# Reading mutations in a minibinder against a SWIM-type domain-containing protein

The target is a SWIM-type domain-containing protein from ants (Formicidae), possibly a single domain of it: MSLETSGMNLNSLLVSTDPDQQVANDVSQSLTMYDLKYANFVDHALQKAADDFEREKKFSDQNLLKLYKLFNGTFERALDLYEQRRVTQISTVNTIITEPCKNADEASWLMQVKGHSGALYTLFPEINYCTCSAFRQQVLTDRSAFTCKHVLAVWLASVDKEKLLHQQLMQKQFDSLLLHQASDERDTF

The starting design is a 92-residue minibinder: MSEKEEILKIFEKILKRFGGEADVDLEVLKERLEKYDEEQLKLIVKLAEKLEEGVEKMEKRKRPSSAIAALMEVVYDAVDDPEDVEKAQRRM

The target site is mostly helical, with K37, Y38, F41 and H44 along one stretch and K66, K69 and L70 along another. Loops add N72 and the segment from R143 to F146.

All structures here are computed, so read every effect on binding as a prediction, not a measurement. Each variant is compared with the parent sequence, meaning the best design so far.

## V74M

Binder V74, in helix 4, rests against target F41, H44 and K66. Is V74M harmful or helpful to the complex?

Harmful, by prediction, so the parent sequence stays. The variant has no reliable pose, but methionine may be too long for this space.

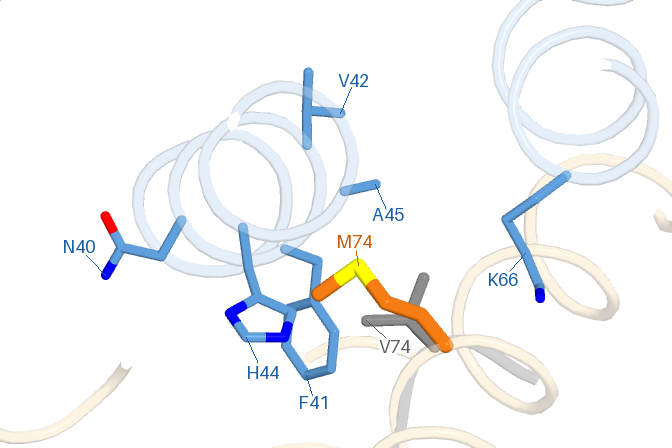
V74M overlaid on the parent pose near target F41, H44 and K66, with the old side chain gray, the new one orange and target residues blue. The close-ups each come from a single predicted structure, whose polar contacts are dashed; only those that persist from model to model count as bonds in the text.

## E53N

Binder E53, in helix 3, forms a salt bridge with target K37. Does binding survive E53N intact?

No, predicted binding weakens, and E53 stays. No dependable pose emerges, though the shorter, neutral asparagine plausibly gives up an attraction that this parent sequence relies on.

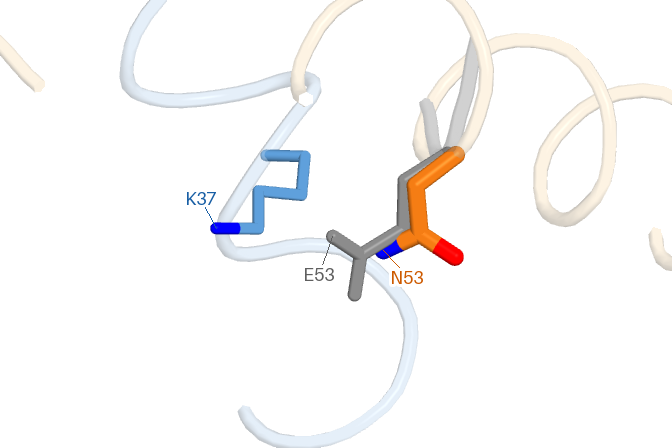
E53N overlaid on the parent pose beside target K37.

## R61F and D77W

Binder R61, in helix 3, sits near the similarly charged target R143, while D77, in helix 4, pairs with target K66. What do R61F and D77W do to binding?

They impair modeled binding and are dropped. With the binder's placement uncertain, neither aromatic residue can be singled out.

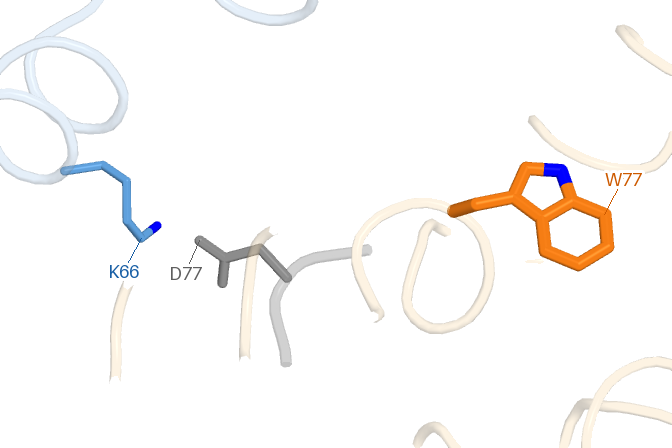
D77W overlaid on the parent pose beside target K66.

## K50E and A88L

Binder K50, in helix 3, grazes target K37 and F41, and A88, in helix 5, meets target H44. Will the target be bound less tightly after K50E and A88L?

No, it is predicted to be bound far more tightly, and both carry forward. E50 settles against target K37 and F41, while L88 reaches F41 as well as H44. Removing repulsion near K37 and covering more of F41 could both help, but their shares cannot be separated.

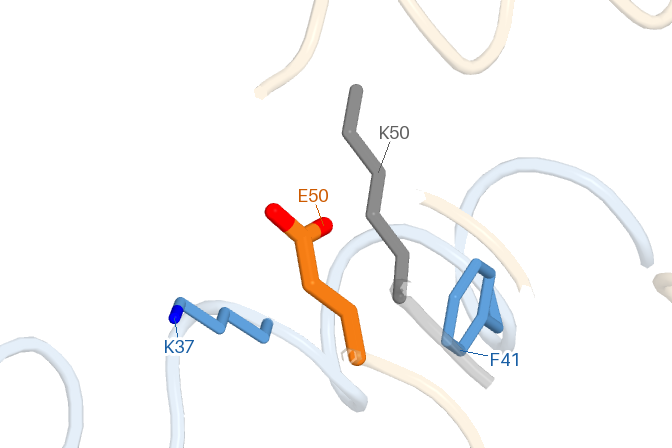
K50E with target K37 and F41.

## E50Y and A70G

Binder E50 now lies against target K37 and F41, and A70, in helix 4, against target K69 and L70. Is the variant with E50Y and A70G better, worse or tied?

Better in the prediction, so it becomes the parent sequence. Y50 keeps the same partners, G70 only brushes the target, and binder M58 and R63 gain contact with target F146. The tyrosine ring may suit F41, or glycine may let the helix settle differently.

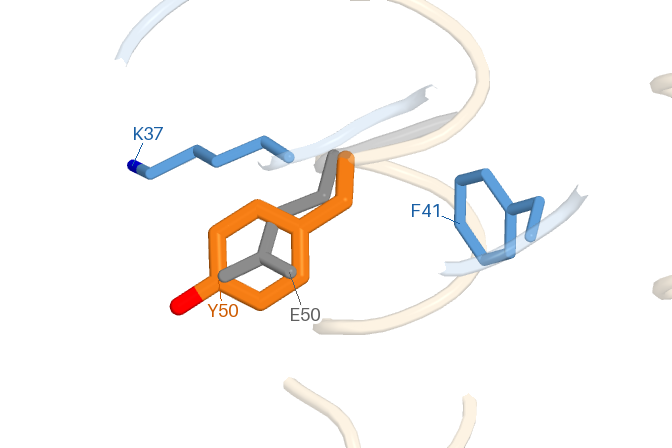
E50Y with target K37 and F41.

## K57E and S66A

Binder K57, in helix 3, leans on target Y38, and S66, in helix 4, hydrogen-bonds to target N72 and the K69 backbone. Might K57E with S66A bind more poorly?

No, similar binding is expected, and the parent sequence stays. E57 shifts to target Y34, and A66 loses the hydrogen bonds, suggesting that they are dispensable or that their loss is offset.

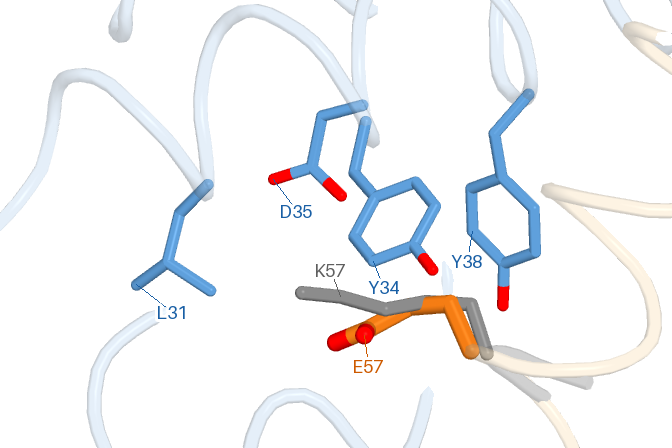
K57E with target Y34 and Y38.

## E53Q and E73D

Binder E53 now scarcely reaches target K37, while E73, in helix 4, lies along target K69 in a salt bridge. Are E53Q and E73D harmful or helpful?

Neither: they are predicted to be roughly neutral and are not kept. Q53 has no lasting contact, and D73 retains the bridge. Position 53 probably matters less here than when E53N was tried, since its salt bridge is already gone.

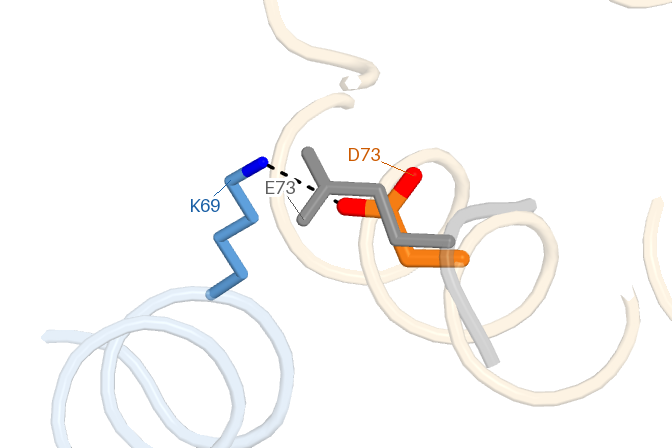
E73D with target K69.

## L51F and R61I

In helix 3, binder L51 touches target F41, while R61 hydrogen-bonds to target Y38 and rests against R143. Does binding survive L51F and R61I intact?

Yes, modeled binding holds about level, and the parent sequence stays. F51 still meets target F41, and I61 contacts target Y34 and R143. Relief of charge repulsion may be balanced by packing lost elsewhere.

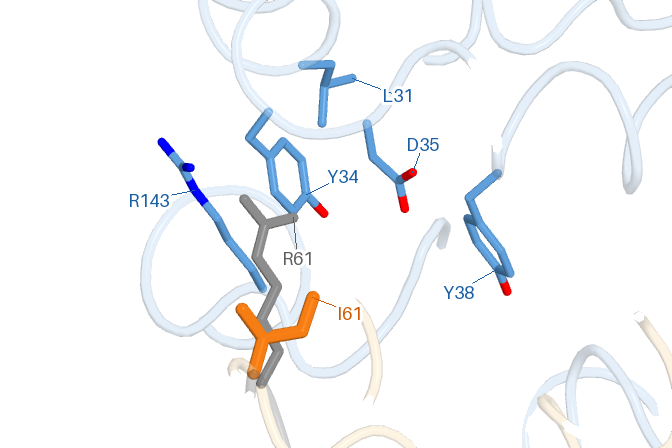
R61I with target Y34, Y38 and R143.

## G70Q and R91H

Binder G70 skims target K66, K69 and L70, and R91, in helix 5, lies across target N40, D43 and H44. How do G70Q and R91H affect binding?

They greatly impair predicted binding and are discarded. There is no trustworthy pose to inspect. Glutamine may crowd the target helix, or histidine may lack arginine's reach and charge near D43.

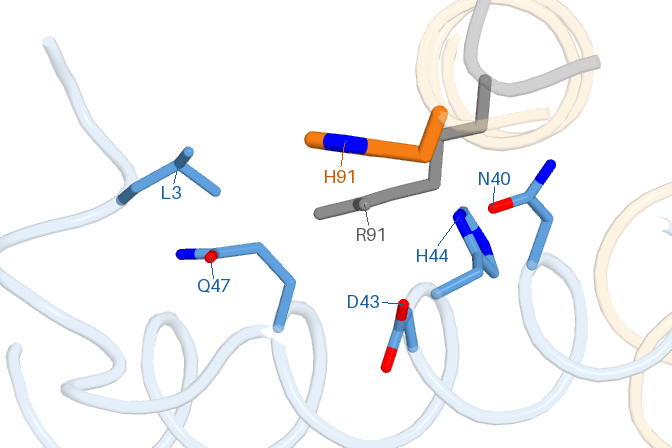
R91H overlaid on the parent pose near target N40, D43 and H44.

## L71I and V74L

Binder L71 and V74, in helix 4, both touch target F41, and V74 also meets target K66. Will L71I and V74L loosen the hold on the target?

Yes, computed binding is far weaker, so neither is kept. Both still reach F41, and L74 adds target A45 and L70, but binder K57, M58 and R63 lose contacts. Reshaping this central patch may displace the binder; as with V74M, a larger residue 74 is a suspect.

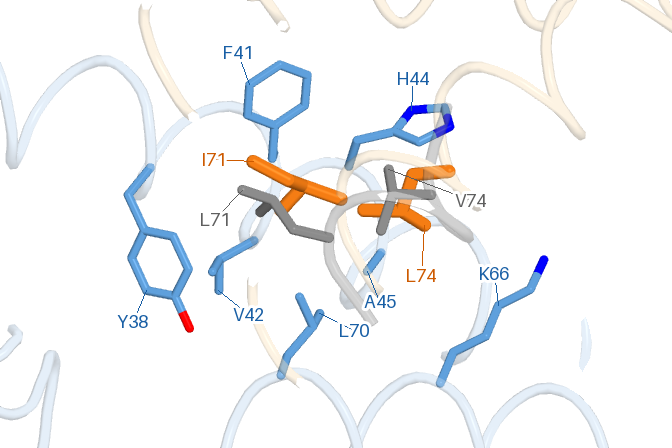
L71I and V74L with target Y38, F41, A45 and L70.

## R63F

Binder loop residue R63 hydrogen-bonds to the backbone of target R143 and S144 and lies along S144 to F146. Would you call R63F better, worse or a tie?

Better, as modeled, and it joins the parent sequence. F63 gives up the hydrogen bonds but packs along target R143 to F146. This lone mutation suggests that an aromatic ring suits the loop better than a positive charge beside R143.

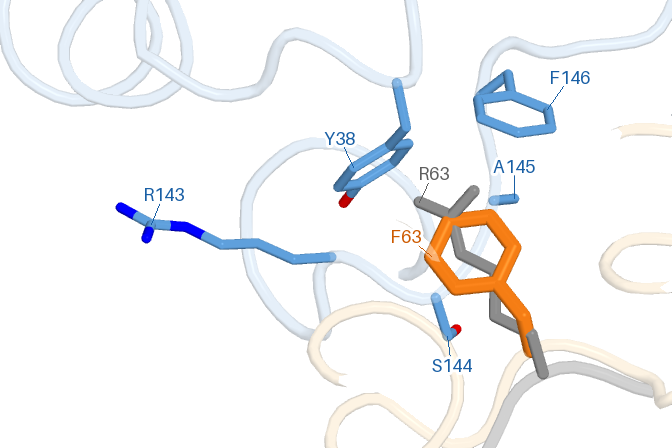
R63F with target R143, S144, A145 and F146.

## G70R

Binder G70 makes only glancing contact with target K69 and L70. Might the G70R variant bind more poorly?

Yes, far poorer binding is expected, and glycine stays. The pose is unresolved, but a bulky cation probably fits badly near target K66 and K69. Crowding would also fit the G70Q result.

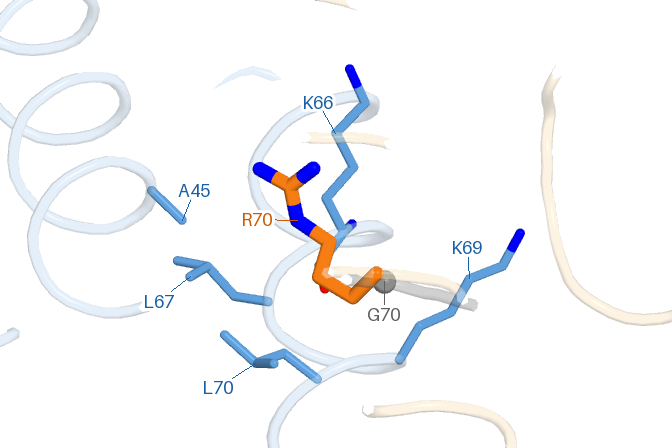
G70R overlaid on the parent pose near target K66, K69 and L70.

## Y50N and L88V

Binder Y50 covers target K37 and F41, and L88 covers target F41 and H44. Do Y50N and L88V harm or help the complex?

Neither, by prediction, so the parent sequence stands. Both smaller residues keep those partners, and N50 adds a hydrogen bond to K37. A ring at position 50 thus seems optional.

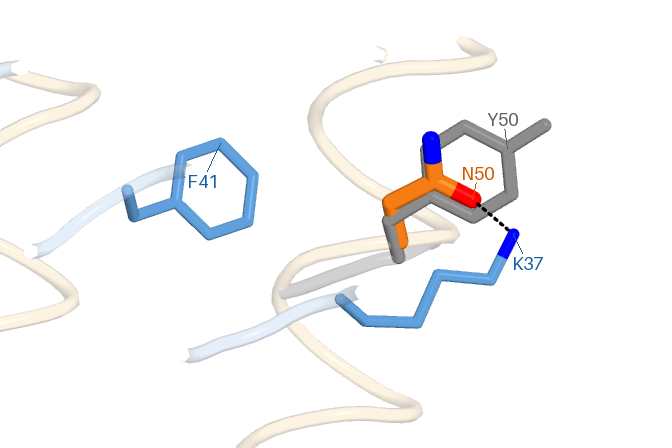
Y50N with target K37 and F41.

## D77R and K87R

Binder D77 forms a salt bridge with target K66, while K87, in helix 5, just reaches target H44 and D51. Does binding come through D77R and K87R intact?

No, predicted binding falls sharply, and both are dropped. No firm pose is available. Charge reversal beside K66 is the likelier cause, although K87R is not tested alone.

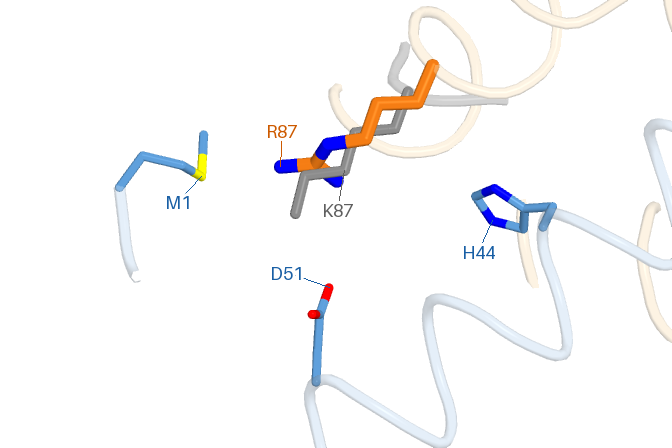
K87R overlaid on the parent pose near target H44 and D51.

## F63L and A67D

Binder F63 spans target R143 to F146. Binder A67, in helix 4, touches target L70 and shares a backbone hydrogen bond with K69. What happens to binding with F63L and A67D?

It is severely impaired in the model, so neither carries forward. L63 reaches only target S144, while D67 keeps the backbone bond but trades L70 packing for a hydrogen bond to target N72. Poorer loop coverage, a charge beside nonpolar L70, or both could be responsible.

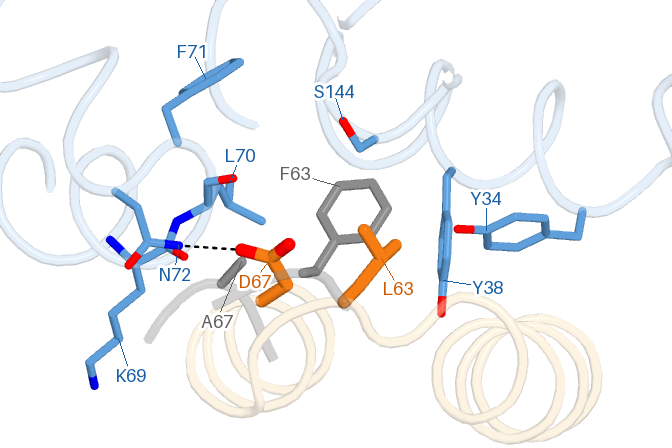
F63L and A67D with target K69, L70, N72 and S144.

## D77S

Binder D77 still pairs with target K66. Will the target be held less tightly after D77S?

No, about equally tightly by prediction, and D77 stays. S77 hydrogen-bonds to K66, so a small polar partner appears sufficient, whereas the variants carrying tryptophan or arginine here fare worse.

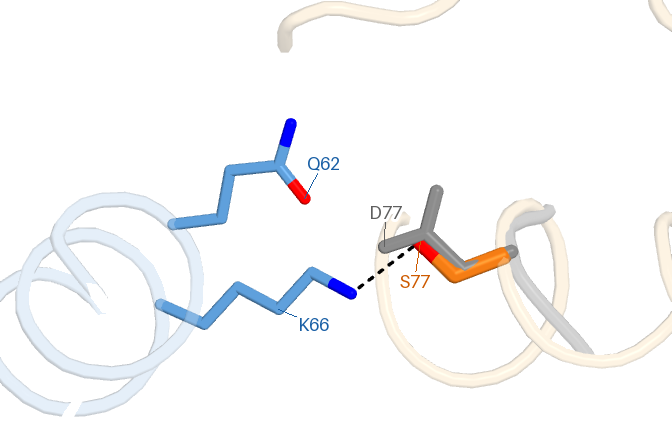
D77S with target Q62 and K66.

## What this target wants from a binder

The best design carries K50Y, R63F, A70G and A88L and is predicted to bind far better than the start: MSEKEEILKIFEKILKRFGGEADVDLEVLKERLEKYDEEQLKLIVKLAEYLEEGVEKMEKRKFPSSAIAGLMEVVYDAVDDPEDVEKLQRRM

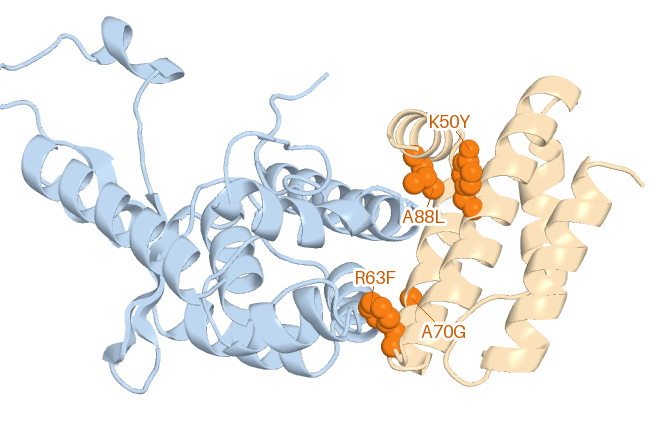
The final complex, with the target pale blue, the binder pale orange and side chains that differ from the start as orange spheres.

The predictions favor close-fitting, largely nonpolar packing around target F41 and H44, supplied by binder Y50, L51, L71, V74, V75, L88 and M92. Positions 50, 51 and 88 tolerate some variation, while L71 and V74 are best left alone. They also favor phenylalanine at binder position 63 against the target's R143 to F146 loop, and small residues at 67 and 70 facing target K69 and L70.

Among polar contacts, the favored designs keep an acid at binder position 73 for target K69, aspartate or serine at 77 for target K66, and R91 near target D43. The predictions argue against methionine at 74 and arginine at 70 and, less certainly because the mutations come in pairs, against an acid at 67 or a bulky or positive residue at 77.